The target is a type II toxin-antitoxin system HigB family toxin from Bacteroidota.

Target sequence: MVIITKGAIHEFVKKYPGAAGPLNDWFKKASQADWKSFASVKSTFNTVDAIGEDRYVFDIGGNNFRLIAMIHFTIRTLYIRAILTHKEYDALSRLKKLTAL

Starting antibody Fv, with VH and VL each numbered sequentially: VH: DVQLQESGPSLVKPSQTLSLTCSVTGDSIDLYFWSWIRKFPGNRLEYMGYVAQSGSTVYNPSLKSRISITRDTSKNQYYLDLNSVTTEDTATYYCANNYGTYWGQGTLVTVSA VL: DIVLTQSPATLSVTPGNSVSLSCRASQSISNNLHWYQQKSHESPRLLIKFSNQLMSGIPSRFSGSGSGTDFTLSINSVETEDFGMYFCQQVQQLPVTFGGGTKLEIK

A model of the two together, with the target as the first chain:
Amino acid sequence: MVIITKGAIHEFVKKYPGAAGPLNDWFKKASQADWKSFASVKSTFNTVDAIGEDRYVFDIGGNNFRLIAMIHFTIRTLYIRAILTHKEYDALSRLKKLTAL
Amino acid sequence: DVQLQESGPSLVKPSQTLSLTCSVTGDSIDLYFWSWIRKFPGNRLEYMGYVAQSGSTVYNPSLKSRISITRDTSKNQYYLDLNSVTTEDTATYYCANNYGTYWGQGTLVTVSA
Amino acid sequence: DIVLTQSPATLSVTPGNSVSLSCRASQSISNNLHWYQQKSHESPRLLIKFSNQLMSGIPSRFSGSGSGTDFTLSINSVETEDFGMYFCQQVQQLPVTFGGGTKLEIK
């Protein structure tokens, strides 16, 4: 997949340096993947969930972080919408704001 | 699996620039952060800095005025330049992905008149 | 900078016995601690990430525990290939720092 953008990863890692390994492992797998549907994404990342409006949530570093992406399968492009701590994710989920990201 | 190999001079004179190359195989250099780490005589490890897959760099503040880490994605290589070296920069220099998930074999650099 | 203090500096053990190595951080680092092994004439090898997550290919006799400031690497039934240097590393905040190391040697 084409991933937009790498800068989002580095900005999060400057704040949370421990996220580098897990995020870079995610980035490698996602960059090398050719996903055609949600089923394809789930075969690469079995804990991924669809949250509506072409948005998907990935578990990063177990329960520590969440990456929210918008995926356009027809053009093989993934847009990083947010990288969040578990706490930040839960707060936005309770407010039903995840799809606004 | 990613493999890393350091190359460069083993002897550098004081006040010169130490320049090392890390050649990466098995993965694209665009996939990870790429670090330089050194081990002094007496087994002390120092994390020097990294270049991110975005091209942005972060350096240990103790080295910020002397260190430069660059990369060439077409050669799948990244580089260390350490300016104005002294005998205290004598160490084994390692390249590594991220903060040390995989390491190169290391290269001993001696700074001596 | 976060200082990591490893103890003991040297640990002598007879193969077959169990040992514990300590790493203490100068401030809380949550679980952001990694353990490395370095044998003579080799590069460091990542053993355990995030305090307690054993890397693939590392023998199950290695385990890690702790969070906050106090961390332990345990080796059950030490084998002759386990002798060498052990380092902890924190990734809580930049700059990344290492402990001074513990030398594990044959008694």

All structures and binding outcomes here are computed by a structure prediction model, and none is measured experimentally.

## Round 1

What does VH Asp27Thr/Phe33Leu/Tyr99Pro do to the starting design?

Prediction: It is predicted to bind far worse, so the start remains the parent sequence.

In the parent, VH Asp27 forms a salt bridge with target Lys28, VH Phe33 lies against target His10, Val13, Ala20 and Asn24, and VH Tyr99 hydrogen-bonds to the backbone of target Pro17. The variant cannot be placed reliably. Losing the charge or constraining CDR-H3 with proline may matter, but the mutations are not separated.

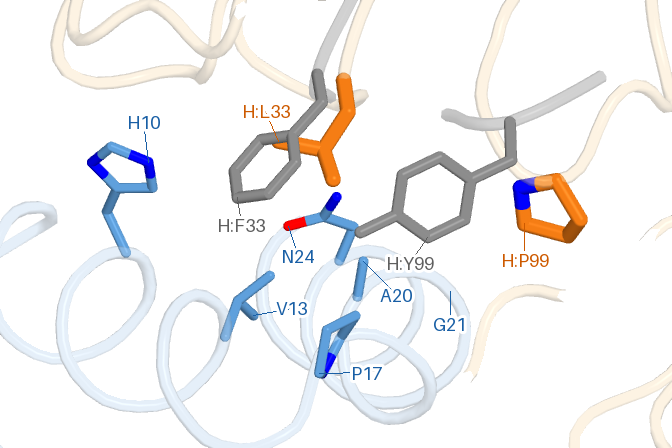
VH Phe33Leu/Tyr99Pro overlaid on the parent's pose near target His10, Pro17 and Asn24, with old side chains gray, new ones orange and target residues blue. Here and below, any dashes link polar atoms that lie close in one sampled model; the text counts only contacts that most of the models share.

## Round 2

How does VH Gln53Ser, in CDR-H2, fare?

Prediction: It brings a large predicted loss and is dropped.

VH Gln53 rests against target Lys6 and hydrogen-bonds to target Asn24. With serine, no dependable pose emerges. The shorter side chain probably cannot reach across to these residues.

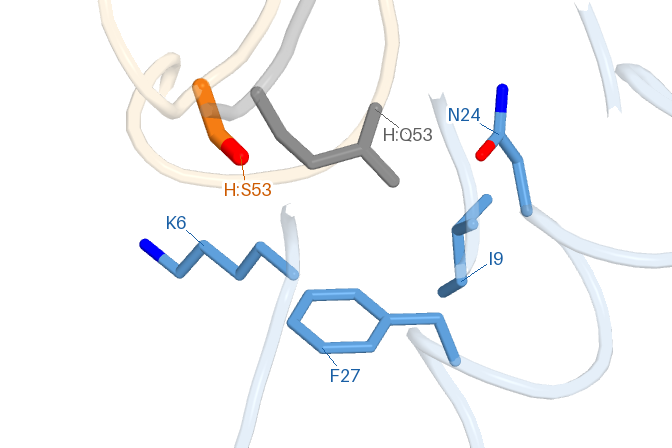
VH Gln53Ser overlaid on the parent's pose beside target Lys6, Ile9, Asn24 and Phe27.

## Round 3

What happens with VH Asp30Thr/Gln53Ile/Ser56Asp?

Prediction: Predicted binding is improved, and this becomes the parent sequence.

VH Ile53 gives up glutamine's hydrogen bond but packs against target Lys6, Asn24 and Phe27. VH Thr30 only grazes target Phe27, and VH Asp56 touches target His10 more lightly than serine does. Nearby, VH Leu31 trades contact with target Phe27 for a backbone hydrogen bond to Asn24, while VH Phe33 leaves target His10. Isoleucine plausibly suits the aromatic ring and lysine stem beside it, though the gain belongs to the trio.

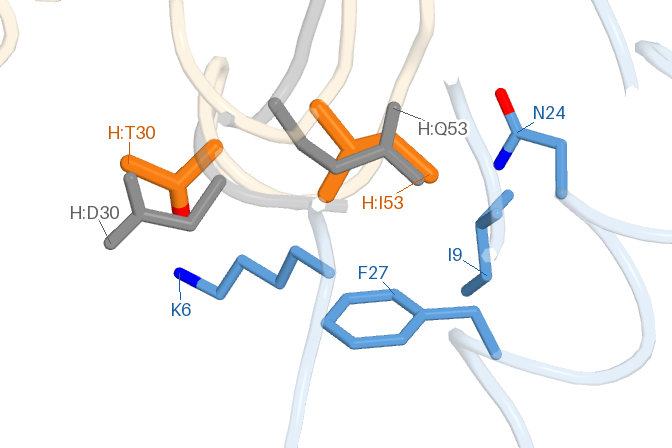
VH Asp30Thr/Gln53Ile with target Lys6, Ile9, Asn24 and Phe27.

## Round 4

What would you expect from VH Asn98Met, in CDR-H3?

Prediction: The variant is a better predicted binder, and the mutation is carried forward.

In the current parent, VH Asn98 only brushes target Ala20. Methionine settles against both Val13 and Ala20 of the target. Its longer, flexible, nonpolar side chain likely covers this hydrophobic patch better than a short amide can.

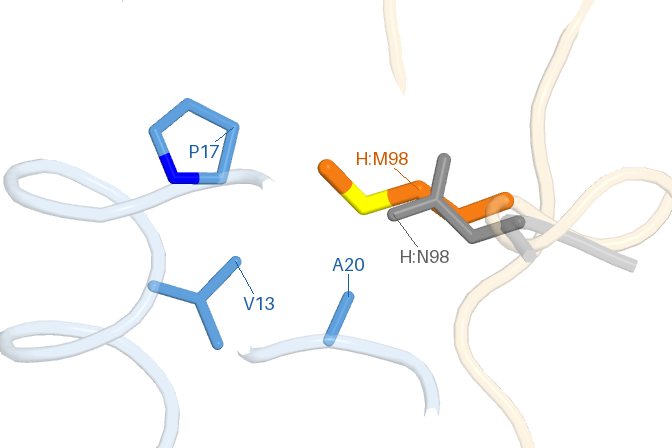
VH Asn98Met with target Val13, Pro17 and Ala20.

## Round 5

Which way does VL Gln92Glu, in CDR-L3, go?

Prediction: Predicted binding is essentially unchanged, and the parent sequence stays.

Both side chains merely skim target Lys15 and Pro17. The new negative charge forms no salt bridge with that lysine, perhaps because it sits too far out.

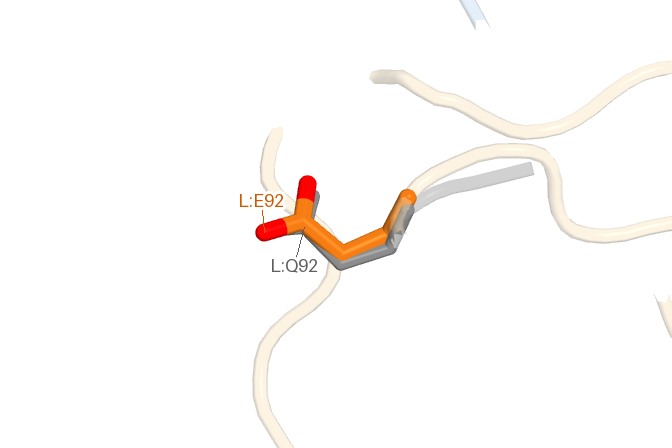
VL Gln92Glu, with no target residue near enough to be drawn.

## Round 6

What follows from pairing VH Ala52Tyr with VL Asn32Leu?

Prediction: The predicted effect is negative, so neither is kept.

VH Ala52 sits against target His10, and tyrosine extends that contact to Lys6 and Ile9. VL Leu32 meets target Phe65, where asparagine only grazes target Gly18. Other packing appears at target Pro17 and Ala20, but VH Ser54 loses target Lys6. The added contacts do not explain the loss, although the bulky ring might displace CDR-H2.

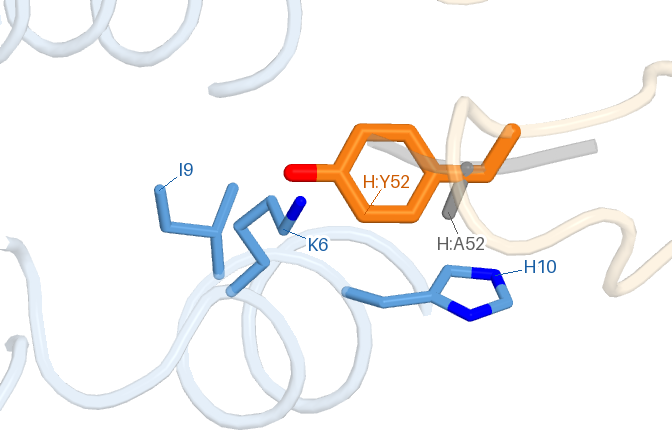
VH Ala52Tyr with target Lys6, Ile9 and His10.

## Round 7

How about VH Tyr32Met/Ser54Pro together with VL Leu94Phe?

Prediction: Predicted binding is sharply reduced, and the parent sequence stands.

VH Met32 touches target Asn24 but loses tyrosine's hydrogen bond to target Lys28. VL Leu94 packs against target Lys14 and Pro17, whereas phenylalanine scarcely reaches Pro17. VH Pro54 keeps target Lys6 and adds His10, yet may strain its loop. Any of these could contribute.

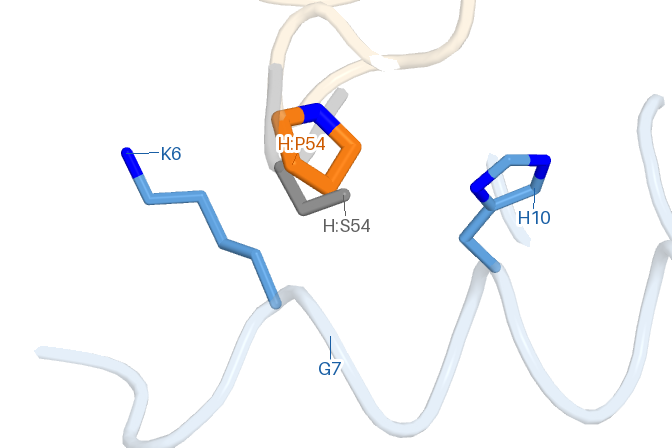
VH Ser54Pro with target Lys6, Gly7 and His10.

## Round 8

What is the effect of VH Phe33Ile/Ala52Arg/Ile53Leu?

Prediction: This is a far poorer predicted binder, and it is set aside.

In the parent, VH Phe33 covers target Ile9, Val13 and Asn24, VH Ala52 meets target His10, and VH Ile53 meets target Lys6 and Phe27. The variant gives no trustworthy pose to compare. A long, positive arginine in alanine's space, near target Lys6, is one possible cause.

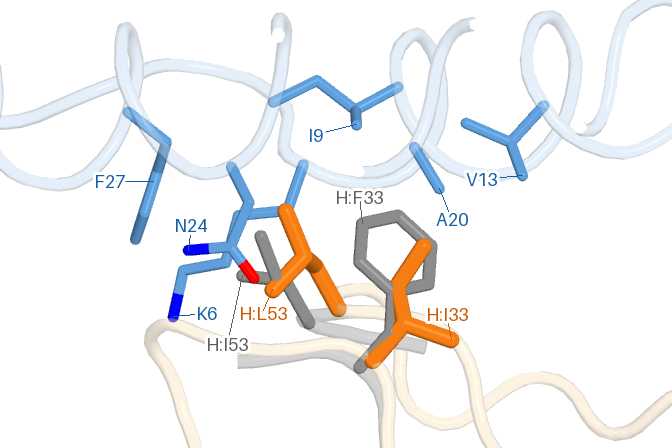
VH Phe33Ile/Ile53Leu overlaid on the parent's pose near target Lys6, Ile9, Val13, Asn24 and Phe27.

## Round 9

Where does VH Ser54Asp/Tyr99Asp take the design?

Prediction: The pair gives a predicted gain and joins the parent sequence.

VH Asp54 stays against target Lys6 and VH Asp99 against target Gly21, while VH Asp56 gains a salt bridge to target Lys14. A more acidic CDR-H2 plausibly complements these lysines. VH Asp99 also lies close to the like charge of target Asp25, so the two mutations need not both be helping.

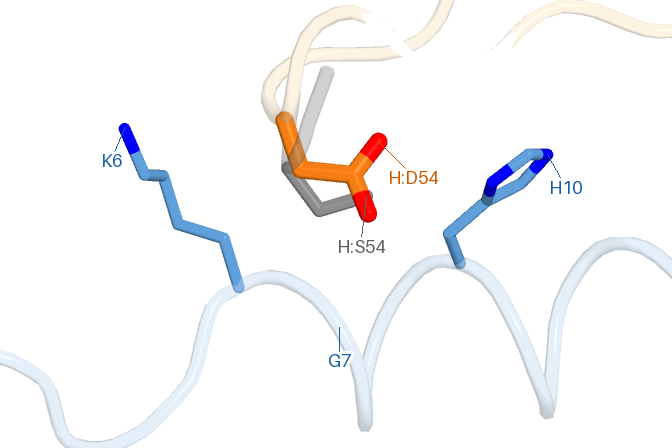
VH Ser54Asp with target Lys6, Gly7 and His10.

## Round 10

What does VL Ser30Gly, in CDR-L1, do?

Prediction: The predicted effect is about neutral, and serine is retained.

Neither residue makes lasting contact with the target, so removing the side chain apparently costs the interface little.

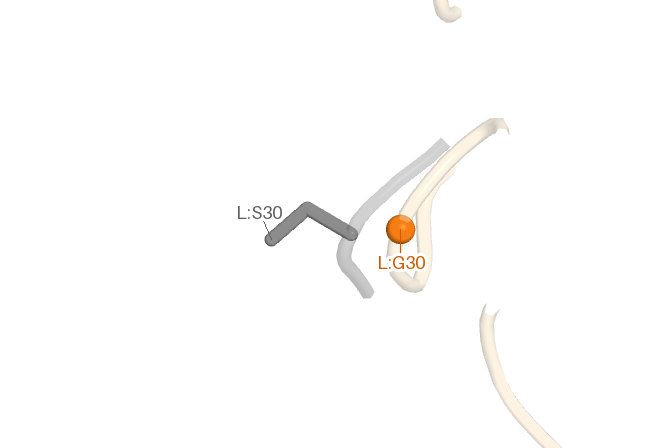
VL Ser30Gly, with no target residue within drawing range.

## Round 11

How does the design respond to VH Tyr32Asn/Ala52Val?

Prediction: It is predicted to bind much worse, and both mutations are discarded.

VH Asn32 still touches target Asn24 but loses tyrosine's packing and hydrogen bond with target Lys28. VH Val52 keeps target His10. Despite new packing at target Pro17 and Ala20, VH Phe33 loses its backbone hydrogen bond to target Asn24, and VH Asp54 leaves target Lys6. Both removing this tyrosine and enlarging this alanine echo earlier losses, so either could be responsible.

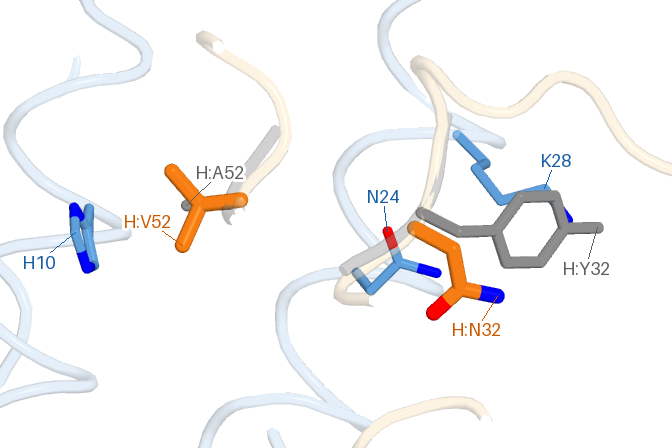
VH Tyr32Asn/Ala52Val with target His10, Asn24 and Lys28.

## Round 12

What would you expect of VH Asp27Glu/Tyr50Leu?

Prediction: The predicted effect is strongly negative, leaving the parent sequence in place.

VH Glu27 preserves the salt bridge to target Lys28. VH Tyr50 both packs against and hydrogen-bonds to target His10, while leucine makes no persistent contact. VH Asp54 picks up that histidine and VH Leu31 reaches target Phe27, evidently without compensating. The missing tyrosine is the likelier cause, though it is not tested alone.

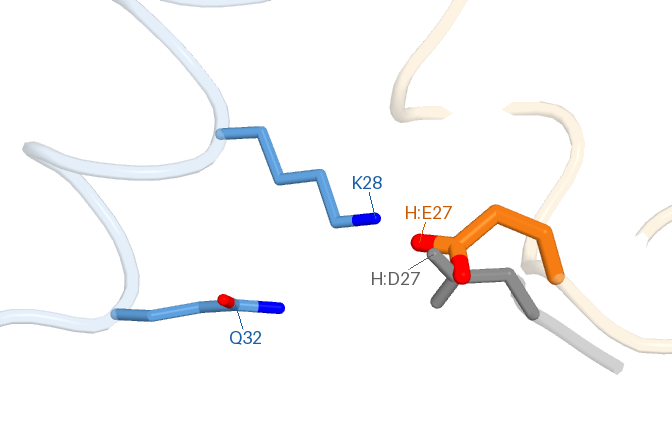
VH Asp27Glu with target Lys28 and Gln32.

## Round 13

What comes of VH Tyr50Pro/Val58Thr with VL Phe50Leu?

Prediction: A large predicted loss follows, and nothing is carried forward.

VH Pro50 loses tyrosine's hold on target His10. VH Thr58 hydrogen-bonds to that histidine, in place of valine's packing against target Lys14. VL Phe50 lies over target Gly18 and Pro22, but leucine only brushes target Asn64. VH Asp56 also loses its salt bridge, and VH Phe33 its packing against target Asn24. Removing aromatic rings from both chains may loosen the whole interface.

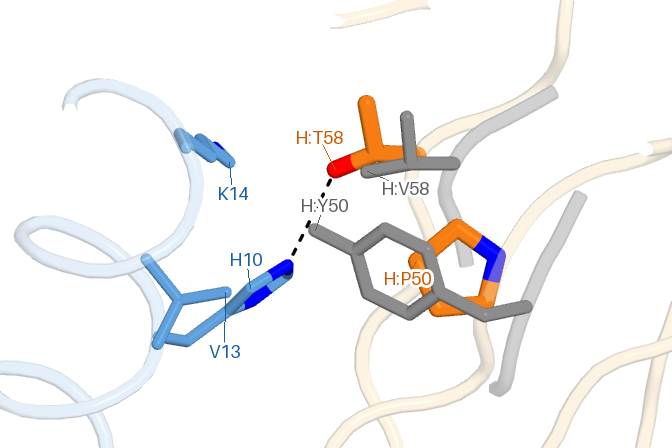
VH Tyr50Pro/Val58Thr with target His10, Val13 and Lys14.

## Round 14

How does VH Ile53Leu/Asp56Glu fare alongside VL Asn31Ile?

Prediction: It is predicted to bind about as well as the parent sequence, which stays.

VH Leu53 covers target Lys6, Ile9 and Phe27, as isoleucine does. VH Glu56 keeps the salt bridge to target Lys14 and adds a hydrogen bond to target His10, possibly offset by repulsion from target Glu11. Either residue at VL position 31 hardly touches target Asn64.

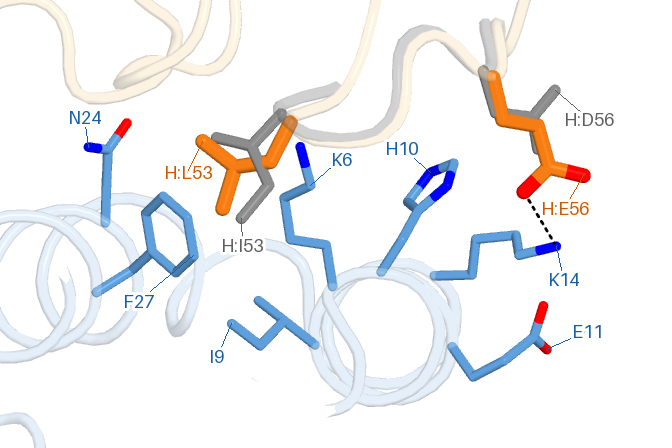
VH Ile53Leu/Asp56Glu with target Lys6, Ile9, His10, Glu11, Lys14 and Phe27.

## Round 15

What happens when VH Asp54Ser/Asp99Asn is combined with VL Gln92Ile?

Prediction: Predicted binding is reduced, so the variant is dropped.

VH Ser54 still meets target Lys6, and VH Asn99 keeps target Gly21 while removing the like charge near target Asp25. VL Ile92 remains peripheral. However, VH Asp56 loses its packing against target His10 and its salt bridge to target Lys14. This mirrors round 9 and suggests that one or both of the replaced aspartates support that bridge indirectly.

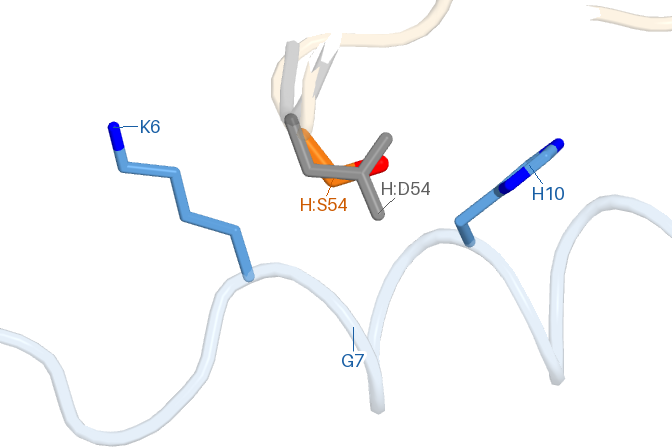
VH Asp54Ser with target Lys6, Gly7 and His10.

## Round 16

Which way does VH Thr30Lys/Phe33Leu/Ile53Leu go?

Prediction: There is no clear predicted gain or loss, and the parent sequence is retained.

VH Leu33 gives up target Ile9, His10 and Val13 but keeps its packing and backbone hydrogen bond with target Asn24. VH Leu53 matches isoleucine's contacts, VH Lys30 only grazes target Phe27, and VH Asp56 gains a hydrogen bond to target His10. The ring at VH position 33 seems dispensable here, hinting that the loss in round 1 owes more to the other mutations or to the different parent.

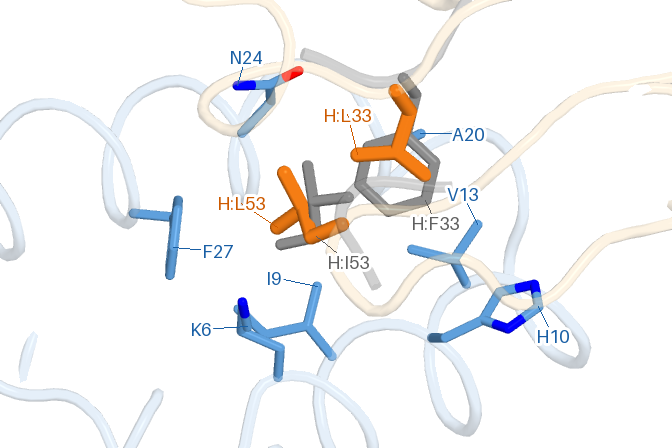
VH Phe33Leu/Ile53Leu with target Lys6, Ile9, His10, Val13, Asn24 and Phe27.

## What the target wants

The best design comes from round 9 and is predicted to bind far better than the start. It carries VH Asp30Thr/Gln53Ile/Ser54Asp/Ser56Asp/Asn98Met/Tyr99Asp, with VL unchanged.

Final sequence: VH: DVQLQESGPSLVKPSQTLSLTCSVTGDSITLYFWSWIRKFPGNRLEYMGYVAIDGDTVYNPSLKSRISITRDTSKNQYYLDLNSVTTEDTATYYCANMDGTYWGQGTLVTVSA VL: DIVLTQSPATLSVTPGNSVSLSCRASQSISNNLHWYQQKSHESPRLLIKFSNQLMSGIPSRFSGSGSGTDFTLSINSVETEDFGMYFCQQVQQLPVTFGGGTKLEIK

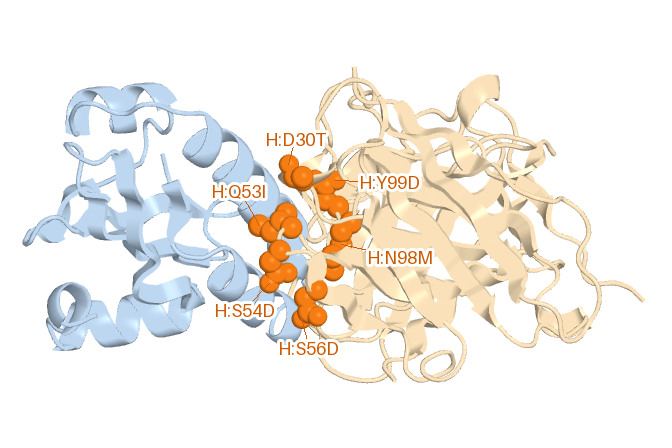
The whole final complex, with the target pale blue, the binder pale orange and side chains that differ from the start as orange spheres.

The predictions favor nonpolar side chains on two patches: methionine at VH 98 against target Val13 and Ala20, and isoleucine or leucine at VH 53 against target Lys6, Ile9 and Phe27. Only the methionine's gain is isolated by a single mutation. They also favor acidic residues facing the target's lysines, with VH 27 bridging to Lys28, VH 56 bridging to Lys14 and VH Asp54 resting beside Lys6.

The favored designs keep VH Tyr32 and Tyr50, which hydrogen-bond to target Lys28 and His10 respectively, and the backbone hydrogen bonds from VH 31 and 33 to target Asn24. VL Phe50, Val91 and Leu94 supply nonpolar cover around target Pro17, Gly18 and Pro22. VH 30 and VL 30 and 31 appear tolerant of change.

The predictions argue most directly against serine at VH 53. On the less certain evidence of combined mutations, they also advise against replacing either tyrosine, enlarging VH Ala52, changing VL Phe50 or Leu94, and putting proline at VH 50, 54 or 99.